Substitutions in a nanobody designed against thioredoxin peroxidase

Target, thioredoxin peroxidase from saccharomyceta: MRSLRLGAKRFSVLSARRIAVGDAIPSAQLSKRGPGDTVDIAERVKAGKHLIVGVPGAFSPACSASHVPGYLVAWKTLHDKGVEGIHVVAVNDAFVTSAWAQSLGAEGSLEILADPAGEFTRAIDMEFDASKFFGNPRSKRYAMLVEDGRVKKIFLEPDSTGLDVSRAEEVARNI

Starting nanobody, numbered sequentially rather than by an antibody scheme: DVQLQASGGGSVQAGGSLRLSCVASQNLRSLGYMGWYRQVPGSQRERVALIYEDLTNYAGSVEGRFTISRDNAKNSIYLQMNNLKPEDSAVYYCRAMSSGDYWGQGTQVTVSS

Backbone model:
Amino acid sequence: MRSLRLGAKRFSVLSARRIAVGDAIPSAQLSKRGPGDTVDIAERVKAGKHLIVGVPGAFSPACSASHVPGYLVAWKTLHDKGVEGIHVVAVNDAFVTSAWAQSLGAEGSLEILADPAGEFTRAIDMEFDASKFFGNPRSKRYAMLVEDGRVKKIFLEPDSTGLDVSRAEEVARNI
Amino acid sequence: DVQLQASGGGSVQAGGSLRLSCVASQNLRSLGYMGWYRQVPGSQRERVALIYEDLTNYAGSVEGRFTISRDNAKNSIYLQMNNLKPEDSAVYYCRAMSSGDYWGQGTQVTVSS
């Protein structure tokens, strides 16, 4: 029993600390098309300019009707500003996020990734207690501009679930 | 409730053109993101084009050949389809993503070689 891993815990420090400008994106396995189809988000954004977009839930009204469709229509504008990839992250299983991506027609413009255990979301301290509405902790709504694996700008909704500063139009205007 | 009426489908030879129309029952300014999807029997619906204000997004297979547009005065969006190919044959659906998710009835496009 090693509770040990005392040294390891120090190295994984502050996984509960909110990610800030200048921080590296932590390594975490996210699922793309199914539970066995994983990608490491840190490797995904290691080089070039990327957007990571956190949402409270796949298929939820604001996410499905406004937030993510905004990034679909803004894709070319963001790409012309140097954004090479847009990565939407939801605390859901990959079967749900895969069906959601298909419903939106996301393929070819942005990718939707599942964080089924909330590992990435907790590692960047973007989790909030959504149990009353969703039945489990979920991601706050945010967008992050990442350059060469490090956070350059964070658009975090002040009330966790609103849709204002992280809206694609606002992000495009401010990057 | 938003109702969407799609029209303009038909049969054309490869290389031809068609223009699809979708009339909404509400002012387009009160609607959010709109677009066109298409479906071949036995397959899932796929995105063709999306529009919001002056921003557009196209599937790679249609970019450069199709143009989505909107006319707020007529509460309509359009899909101009040029240089049509047999693989463009499908049922085309318009969609509005506002406070809800609304689909029009499909309109058949058939492109013969």

All structures and binding changes described here were computed, and none was measured in the laboratory.

Round 1 combined Leu50Asn, Ile51Tyr and Leu55Arg in the nanobody's CDR2, and predicted affinity decreased relative to the starting baseline. Leu50 had rested against target Leu72 and Val73, and Leu55 against target Val73 and Ala74, while Ile51 only grazed Val73. The variant could not be placed reliably on the target. Replacing both leucines with polar side chains plausibly left this nonpolar stretch of helix poorly covered, although no single substitution could be blamed. The starting design remained the baseline.

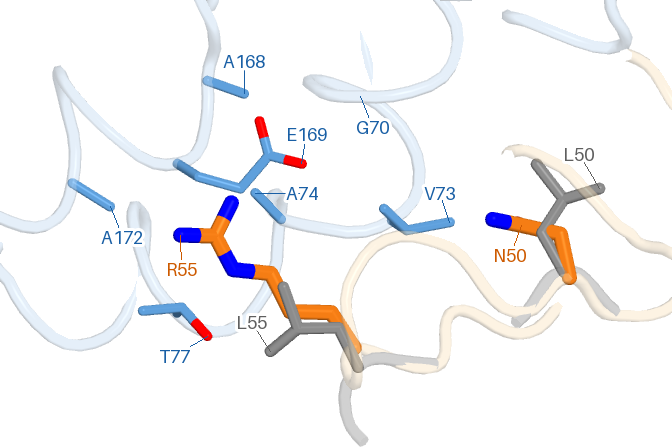
Leu55Arg and Leu50Asn overlaid on the baseline pose near target Val73, Ala74 and Thr77, with old side chains in gray, new ones in orange and target residues in blue. Each close-up shows one of several predicted models, with close polar atoms joined by dashes; the discussion ignores those that don't recur across predictions.

Round 2 introduced Met97Phe in CDR3, and the modelled interaction became much stronger. The methionine had lain against target Ala65 and Pro69, and the phenylalanine kept the same partners. The gain therefore probably came from a better fit: an aromatic ring is flatter and less flexible than methionine, and suits the surface of a proline ring and an alanine methyl group. This variant became the baseline.

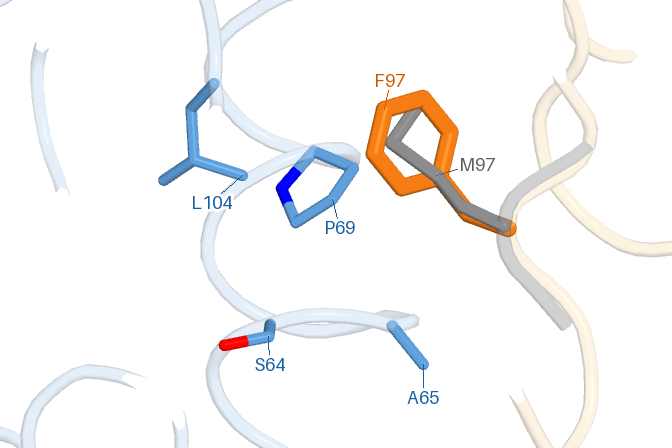
Met97Phe beside target Ser64, Ala65, Pro69 and Leu104.

In round 3 the same position was enlarged by Phe97Trp, and the modelled interface deteriorated. Tryptophan retained the contacts with target Ala65 and Pro69 and added a hydrogen bond to the backbone of target Ser64. The contacts alone did not account for the loss. The larger indole may have fitted less comfortably, at a cost that the new bond did not repay. Phe97 was retained.

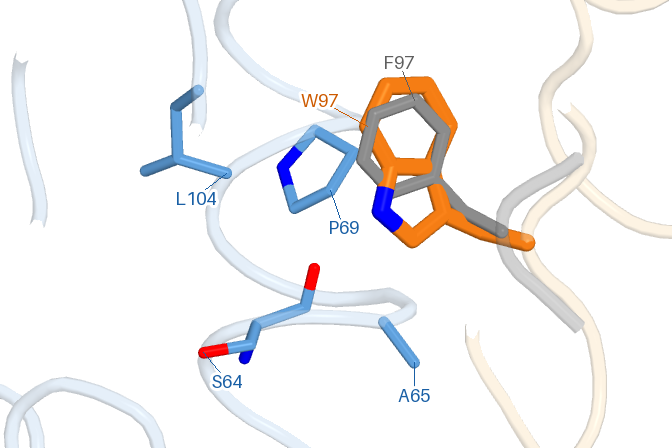
Phe97Trp with target Ser64, Ala65, Pro69 and Leu104.

Round 4 tested Tyr33Ile in CDR1, which decreased predicted affinity. The tyrosine had spread across target Ser66, Pro69, Gly70 and Val73 and formed a hydrogen bond to target Glu169. Isoleucine reached only Pro69 and Val73. Being shorter and without a hydroxyl, it preserved the nonpolar centre of the contact but gave up the edges and the polar link, which likely explained the decrease. The baseline kept Tyr33.

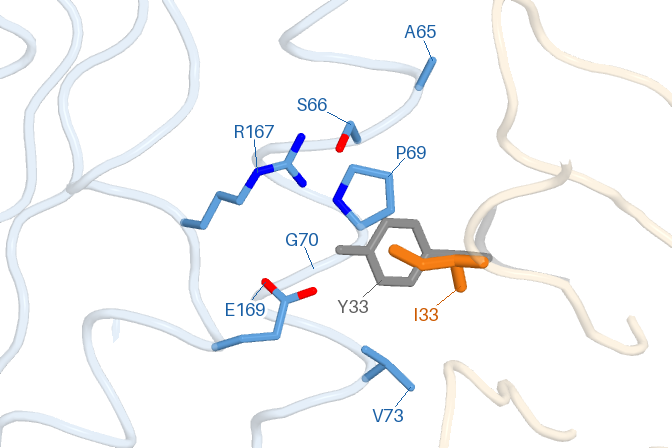
Tyr33Ile among target Ser66, Pro69, Gly70, Val73 and Glu169.

With Asn57Trp in CDR2, round 5 produced a much weaker modelled interaction. The asparagine had sat against target Leu72, with hydrogen bonds to that residue's backbone and to target Ser109, thereby bridging a helix and a loop. No dependable binding mode was found for the variant. A bulky indole cannot reproduce the donor and acceptor pairing of a small amide, and it may also have lacked room. The substitution was discarded.

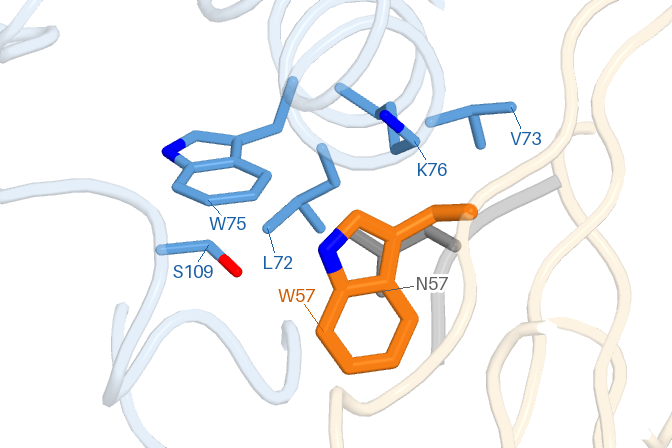
Asn57Trp near target Leu72, Val73, Lys76 and Ser109.

Round 6 brought together Tyr33Gly, Ile51Val and Phe97Asp, and predicted affinity decreased sharply. In the baseline, both aromatic rings had met target Pro69, with Tyr33 also bonded to target Glu169, whereas Ile51 was peripheral. The variant's position on the target was uncertain. Removing one ring and replacing the other with a carboxylate, which is costly to bury, probably undermined the nonpolar contact, but the individual effects were not separated. The baseline was unchanged.

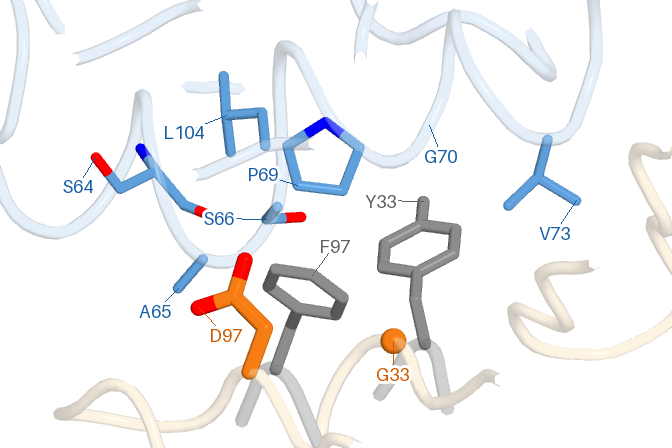
Tyr33Gly and Phe97Asp around target Ala65, Ser66, Pro69 and Val73.

Round 7 made the CDR1 substitution Gly32Lys, and the modelled interface improved. The glycine had made no consistent contact with the target, and the lysine only brushed Ser66 in a target loop. So light a contact hardly explained the result. One possibility was that replacing a flexible glycine steadied the loop carrying the nanobody's Tyr33. Lys32 was carried forward in the new baseline.

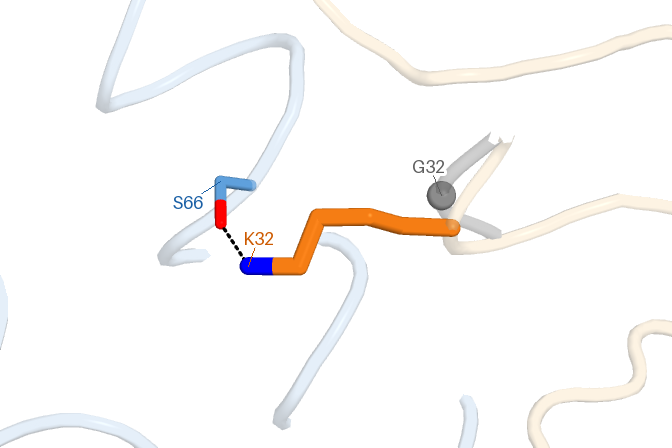
Gly32Lys next to target Ser66.

Ser98Gln, in CDR3, followed in round 8 and weakened the modelled interaction. Serine and glutamine each made only marginal contact with target Ala65. The longer amide thus found no new partner, and the contacts offered no clear reason for the loss. Ser98 stayed in the baseline.

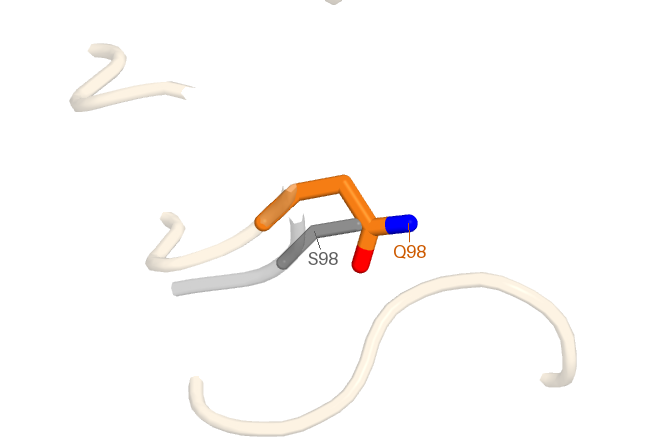
Ser98Gln, with no target residue close enough to be drawn.

Round 9 tried Ser98Val at the same site, and predicted affinity was essentially unchanged. The serine's faint contact with target Ala65 disappeared, and valine established no lasting contact of its own. This suggested that neither the hydroxyl nor the touch on Ala65 contributed much. Valine was not adopted.

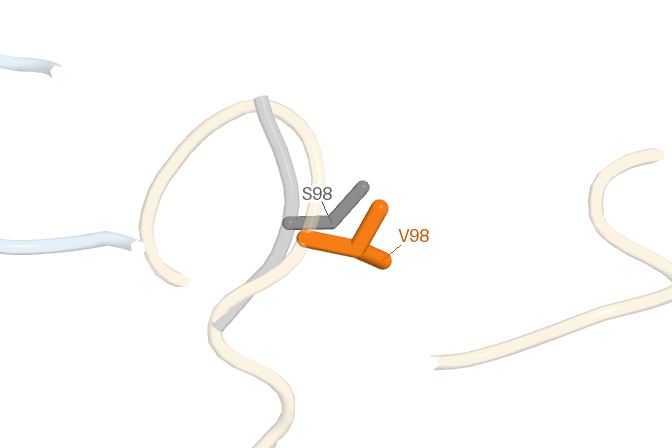
Ser98Val, with no target residue within drawing range.

In round 10, Asp54Glu in CDR2 left the modelled interaction about as strong as before. Neither residue engaged the target consistently. Lengthening the side chain by a methylene while keeping its charge would be expected to matter little at such a position, and the baseline retained Asp54.

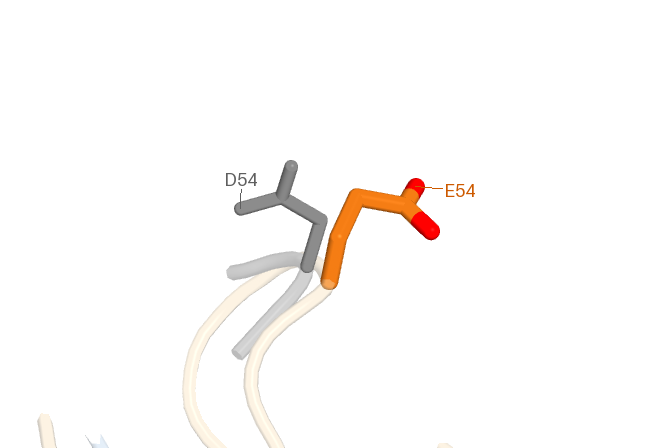
Asp54Glu, with no target residue near enough to be shown.

Round 11 combined Leu50Phe in CDR2 with Ser98Pro and Gly100Asp in CDR3, and the modelled interface deteriorated severely. Leu50 had fitted against target Leu72 and Val73, while Ser98 and Gly100 had only skimmed target Ala65. The prediction gave no trustworthy arrangement of the complex. Crowding by the phenylalanine, or a CDR3 backbone altered by adding proline and removing glycine, could each have contributed. None of the substitutions was kept.

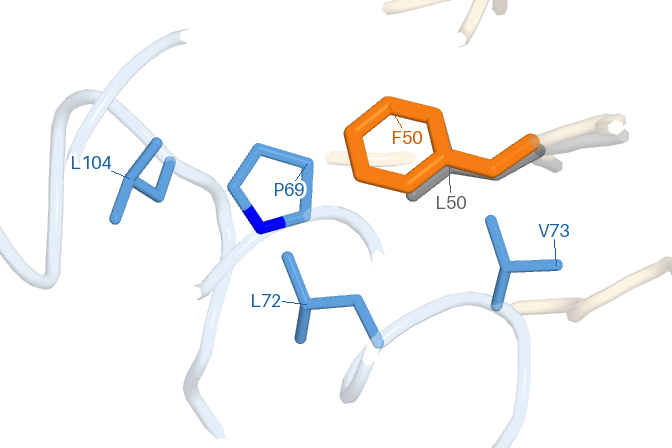
Leu50Phe facing target Pro69, Leu72, Val73 and Leu104.

Round 12 examined Leu50Phe alone, and predicted affinity again decreased greatly. The leucine's fit against target Leu72 and Val73 gave way to a complex that could not be modelled with confidence. This substitution was therefore sufficient for a large loss, leaving the effects of Ser98Pro and Gly100Asp unresolved. Since both side chains are hydrophobic, shape was the likely cause, with a rigid ring ill suited to the space that a branched leucine filled. Leu50 remained.

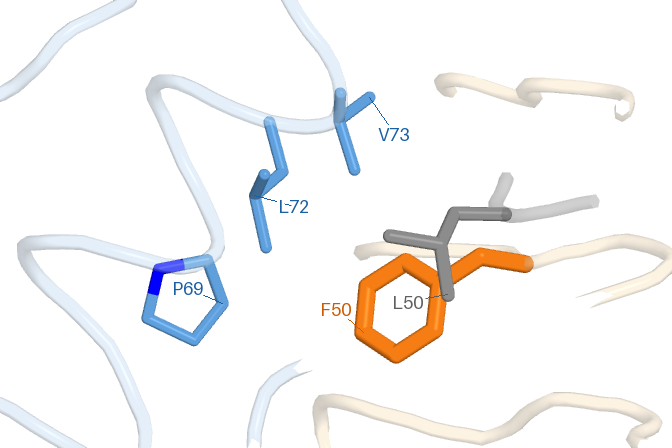
Leu50Phe against target Pro69, Leu72 and Val73.

Round 13 introduced Arg29Tyr in CDR1 along with Glu53Arg and Thr56Phe in CDR2, and the modelled interaction grew stronger. Nanobody positions 29 and 53 had no persistent target contact before or after, and Phe56 lightly touched target Val73 and Lys76, as the threonine had. The contacts did not explain the gain. Altered loop conformation or surface charge may have played a part, but no substitution could be credited individually. All three entered the baseline.

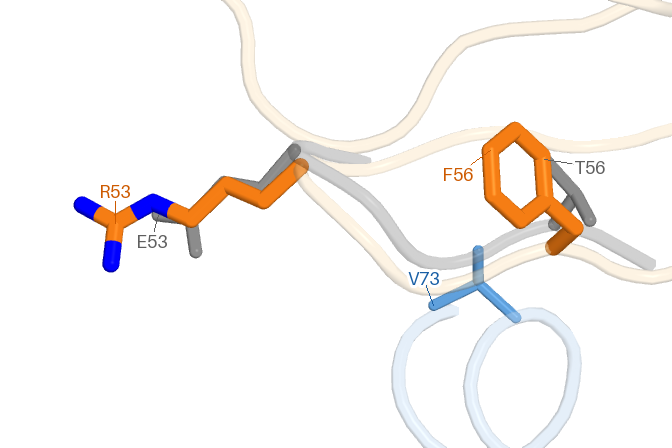
Thr56Phe and Glu53Arg, shown with target Val73.

Round 14 returned to CDR1 with Tyr33Leu, and the modelled interaction weakened markedly. In this baseline the tyrosine covered target Ser66, Pro69, Gly70 and Val73, and both leaned on and hydrogen-bonded to target Glu169. The leucine variant had no reliably predicted placement. As with isoleucine, an aliphatic side chain apparently could not replace the broad ring and its hydroxyl, though why leucine cost more was unclear, and the baselines differed. Tyr33 was kept.

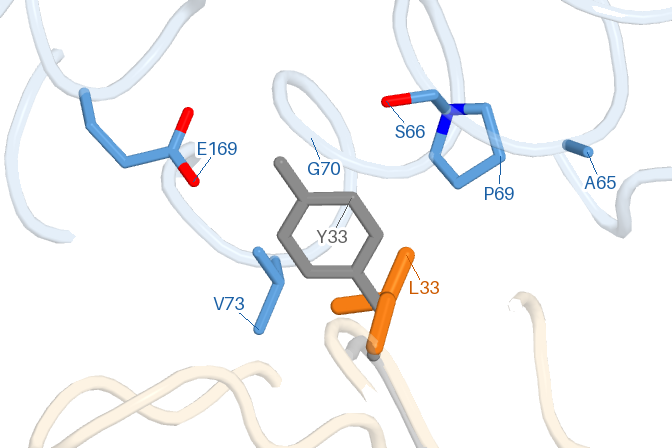
Tyr33Leu overlaid on the baseline pose near target Ser66, Pro69, Gly70, Val73 and Glu169.

In round 15, Arg95Gln in CDR3 caused a large decrease in predicted affinity. The arginine had donated a hydrogen bond to the backbone of target Ser103, and the glutamine variant's orientation on the target could not be established. Glutamine can also donate hydrogen bonds, but it is shorter and uncharged, so the reach or charge of the guanidinium group was probably needed. The baseline kept Arg95.

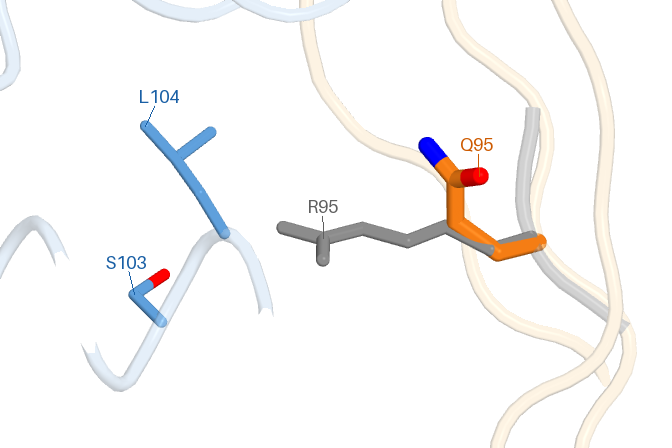
Arg95Gln overlaid on the baseline pose beside target Ser103 and Leu104.

Round 16 combined Tyr33Val, Tyr52Asp and Ser99Phe, one in each CDR, and the modelled interface deteriorated. Val33 touched only target Pro69 and Val73, and Asp52 only Val73, so the contacts of both tyrosines with target Glu169 were lost. Phe99, like the serine, merely grazed target Ala65. Elsewhere, nanobody Arg95 gained a hydrogen bond to target Ser103 and Phe97 reached target Leu104, while Leu55 lost contact with target Thr77. The missing rings, and an acid placed where Tyr52 had met a glutamate, plausibly outweighed those gains, though the effects were not isolated. The variant was set aside.

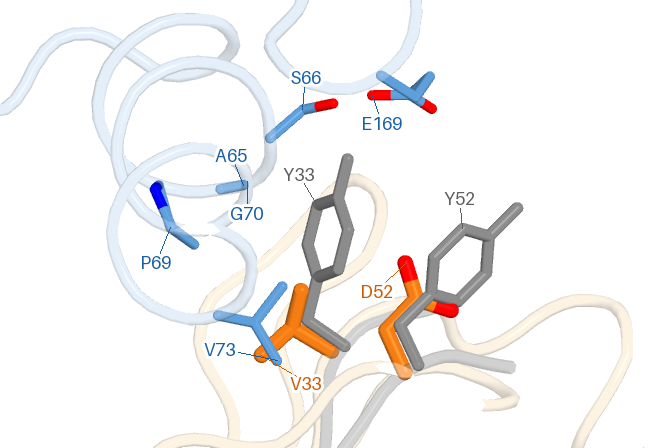
Tyr33Val and Tyr52Asp near target Ser66, Pro69, Val73 and Glu169.

Round 17 restored the original CDR1 residue with Lys32Gly, and predicted affinity decreased. The lysine had stood near target Arg167, a nominally unfavorable pairing of positive charges, whereas glycine made no regular contact. Despite relieving that pairing, the substitution cost nanobody Tyr33 its close packing with target Glu169 and Leu55 its contact with target Thr77. Together with round 7, this suggested that Lys32 helped indirectly, by positioning other residues. It was retained.

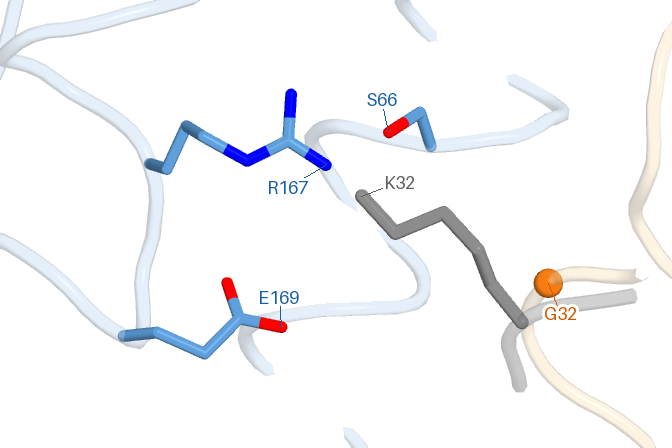
Lys32Gly with target Ser66, Arg167 and Glu169.

The best design overall was the baseline established in round 13, carrying Arg29Tyr, Gly32Lys, Glu53Arg, Thr56Phe and Met97Phe. Its interface was predicted with confidence, and its modelled interaction was much stronger than that of the starting nanobody.

Final sequence: DVQLQASGGGSVQAGGSLRLSCVASQNLYSLKYMGWYRQVPGSQRERVALIYRDLFNYAGSVEGRFTISRDNAKNSIYLQMNNLKPEDSAVYYCRAFSSGDYWGQGTQVTVSS

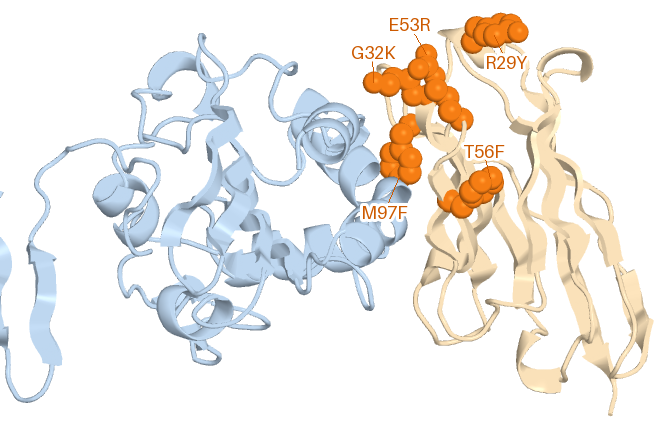
The whole final complex, with the target in pale blue, the nanobody in pale orange and side chains that differ from the start as orange spheres.

Overall, the predictions favored closely fitted cover of the target's helical surface from Ala65 to Thr77. On the nanobody, this meant phenylalanine at 97 over target Ala65 and Pro69, tyrosine at 33 spanning target Pro69 and Val73 and bonding to Glu169, and leucine at 50 against target Leu72 and Val73. Tyr52 and Leu55 extended this cover but were changed only in combinations. The favored polar anchors were the small amide of nanobody Asn57, bridging target Leu72 and Ser109, and the long cation of Arg95, reaching the target Ser103 backbone. Nanobody framework residues Tyr37, Gln44, Arg45 and Arg47 supplied hydrogen bonds along target Gln102 to Ser109, although their importance was not tested.

At the nanobody's periphery, the predictions preferred lysine to glycine at 32 and favored Tyr29, Arg53 and Phe56 as a set, while Glu54 and Val98 offered no advantage. They disfavored aliphatic replacements for Tyr33, shortening Arg95, glutamine at 98, and oversized rings, namely phenylalanine at 50 and tryptophan at 57 or 97. Combinations that put polar or charged side chains on the nonpolar patch also lowered predicted affinity.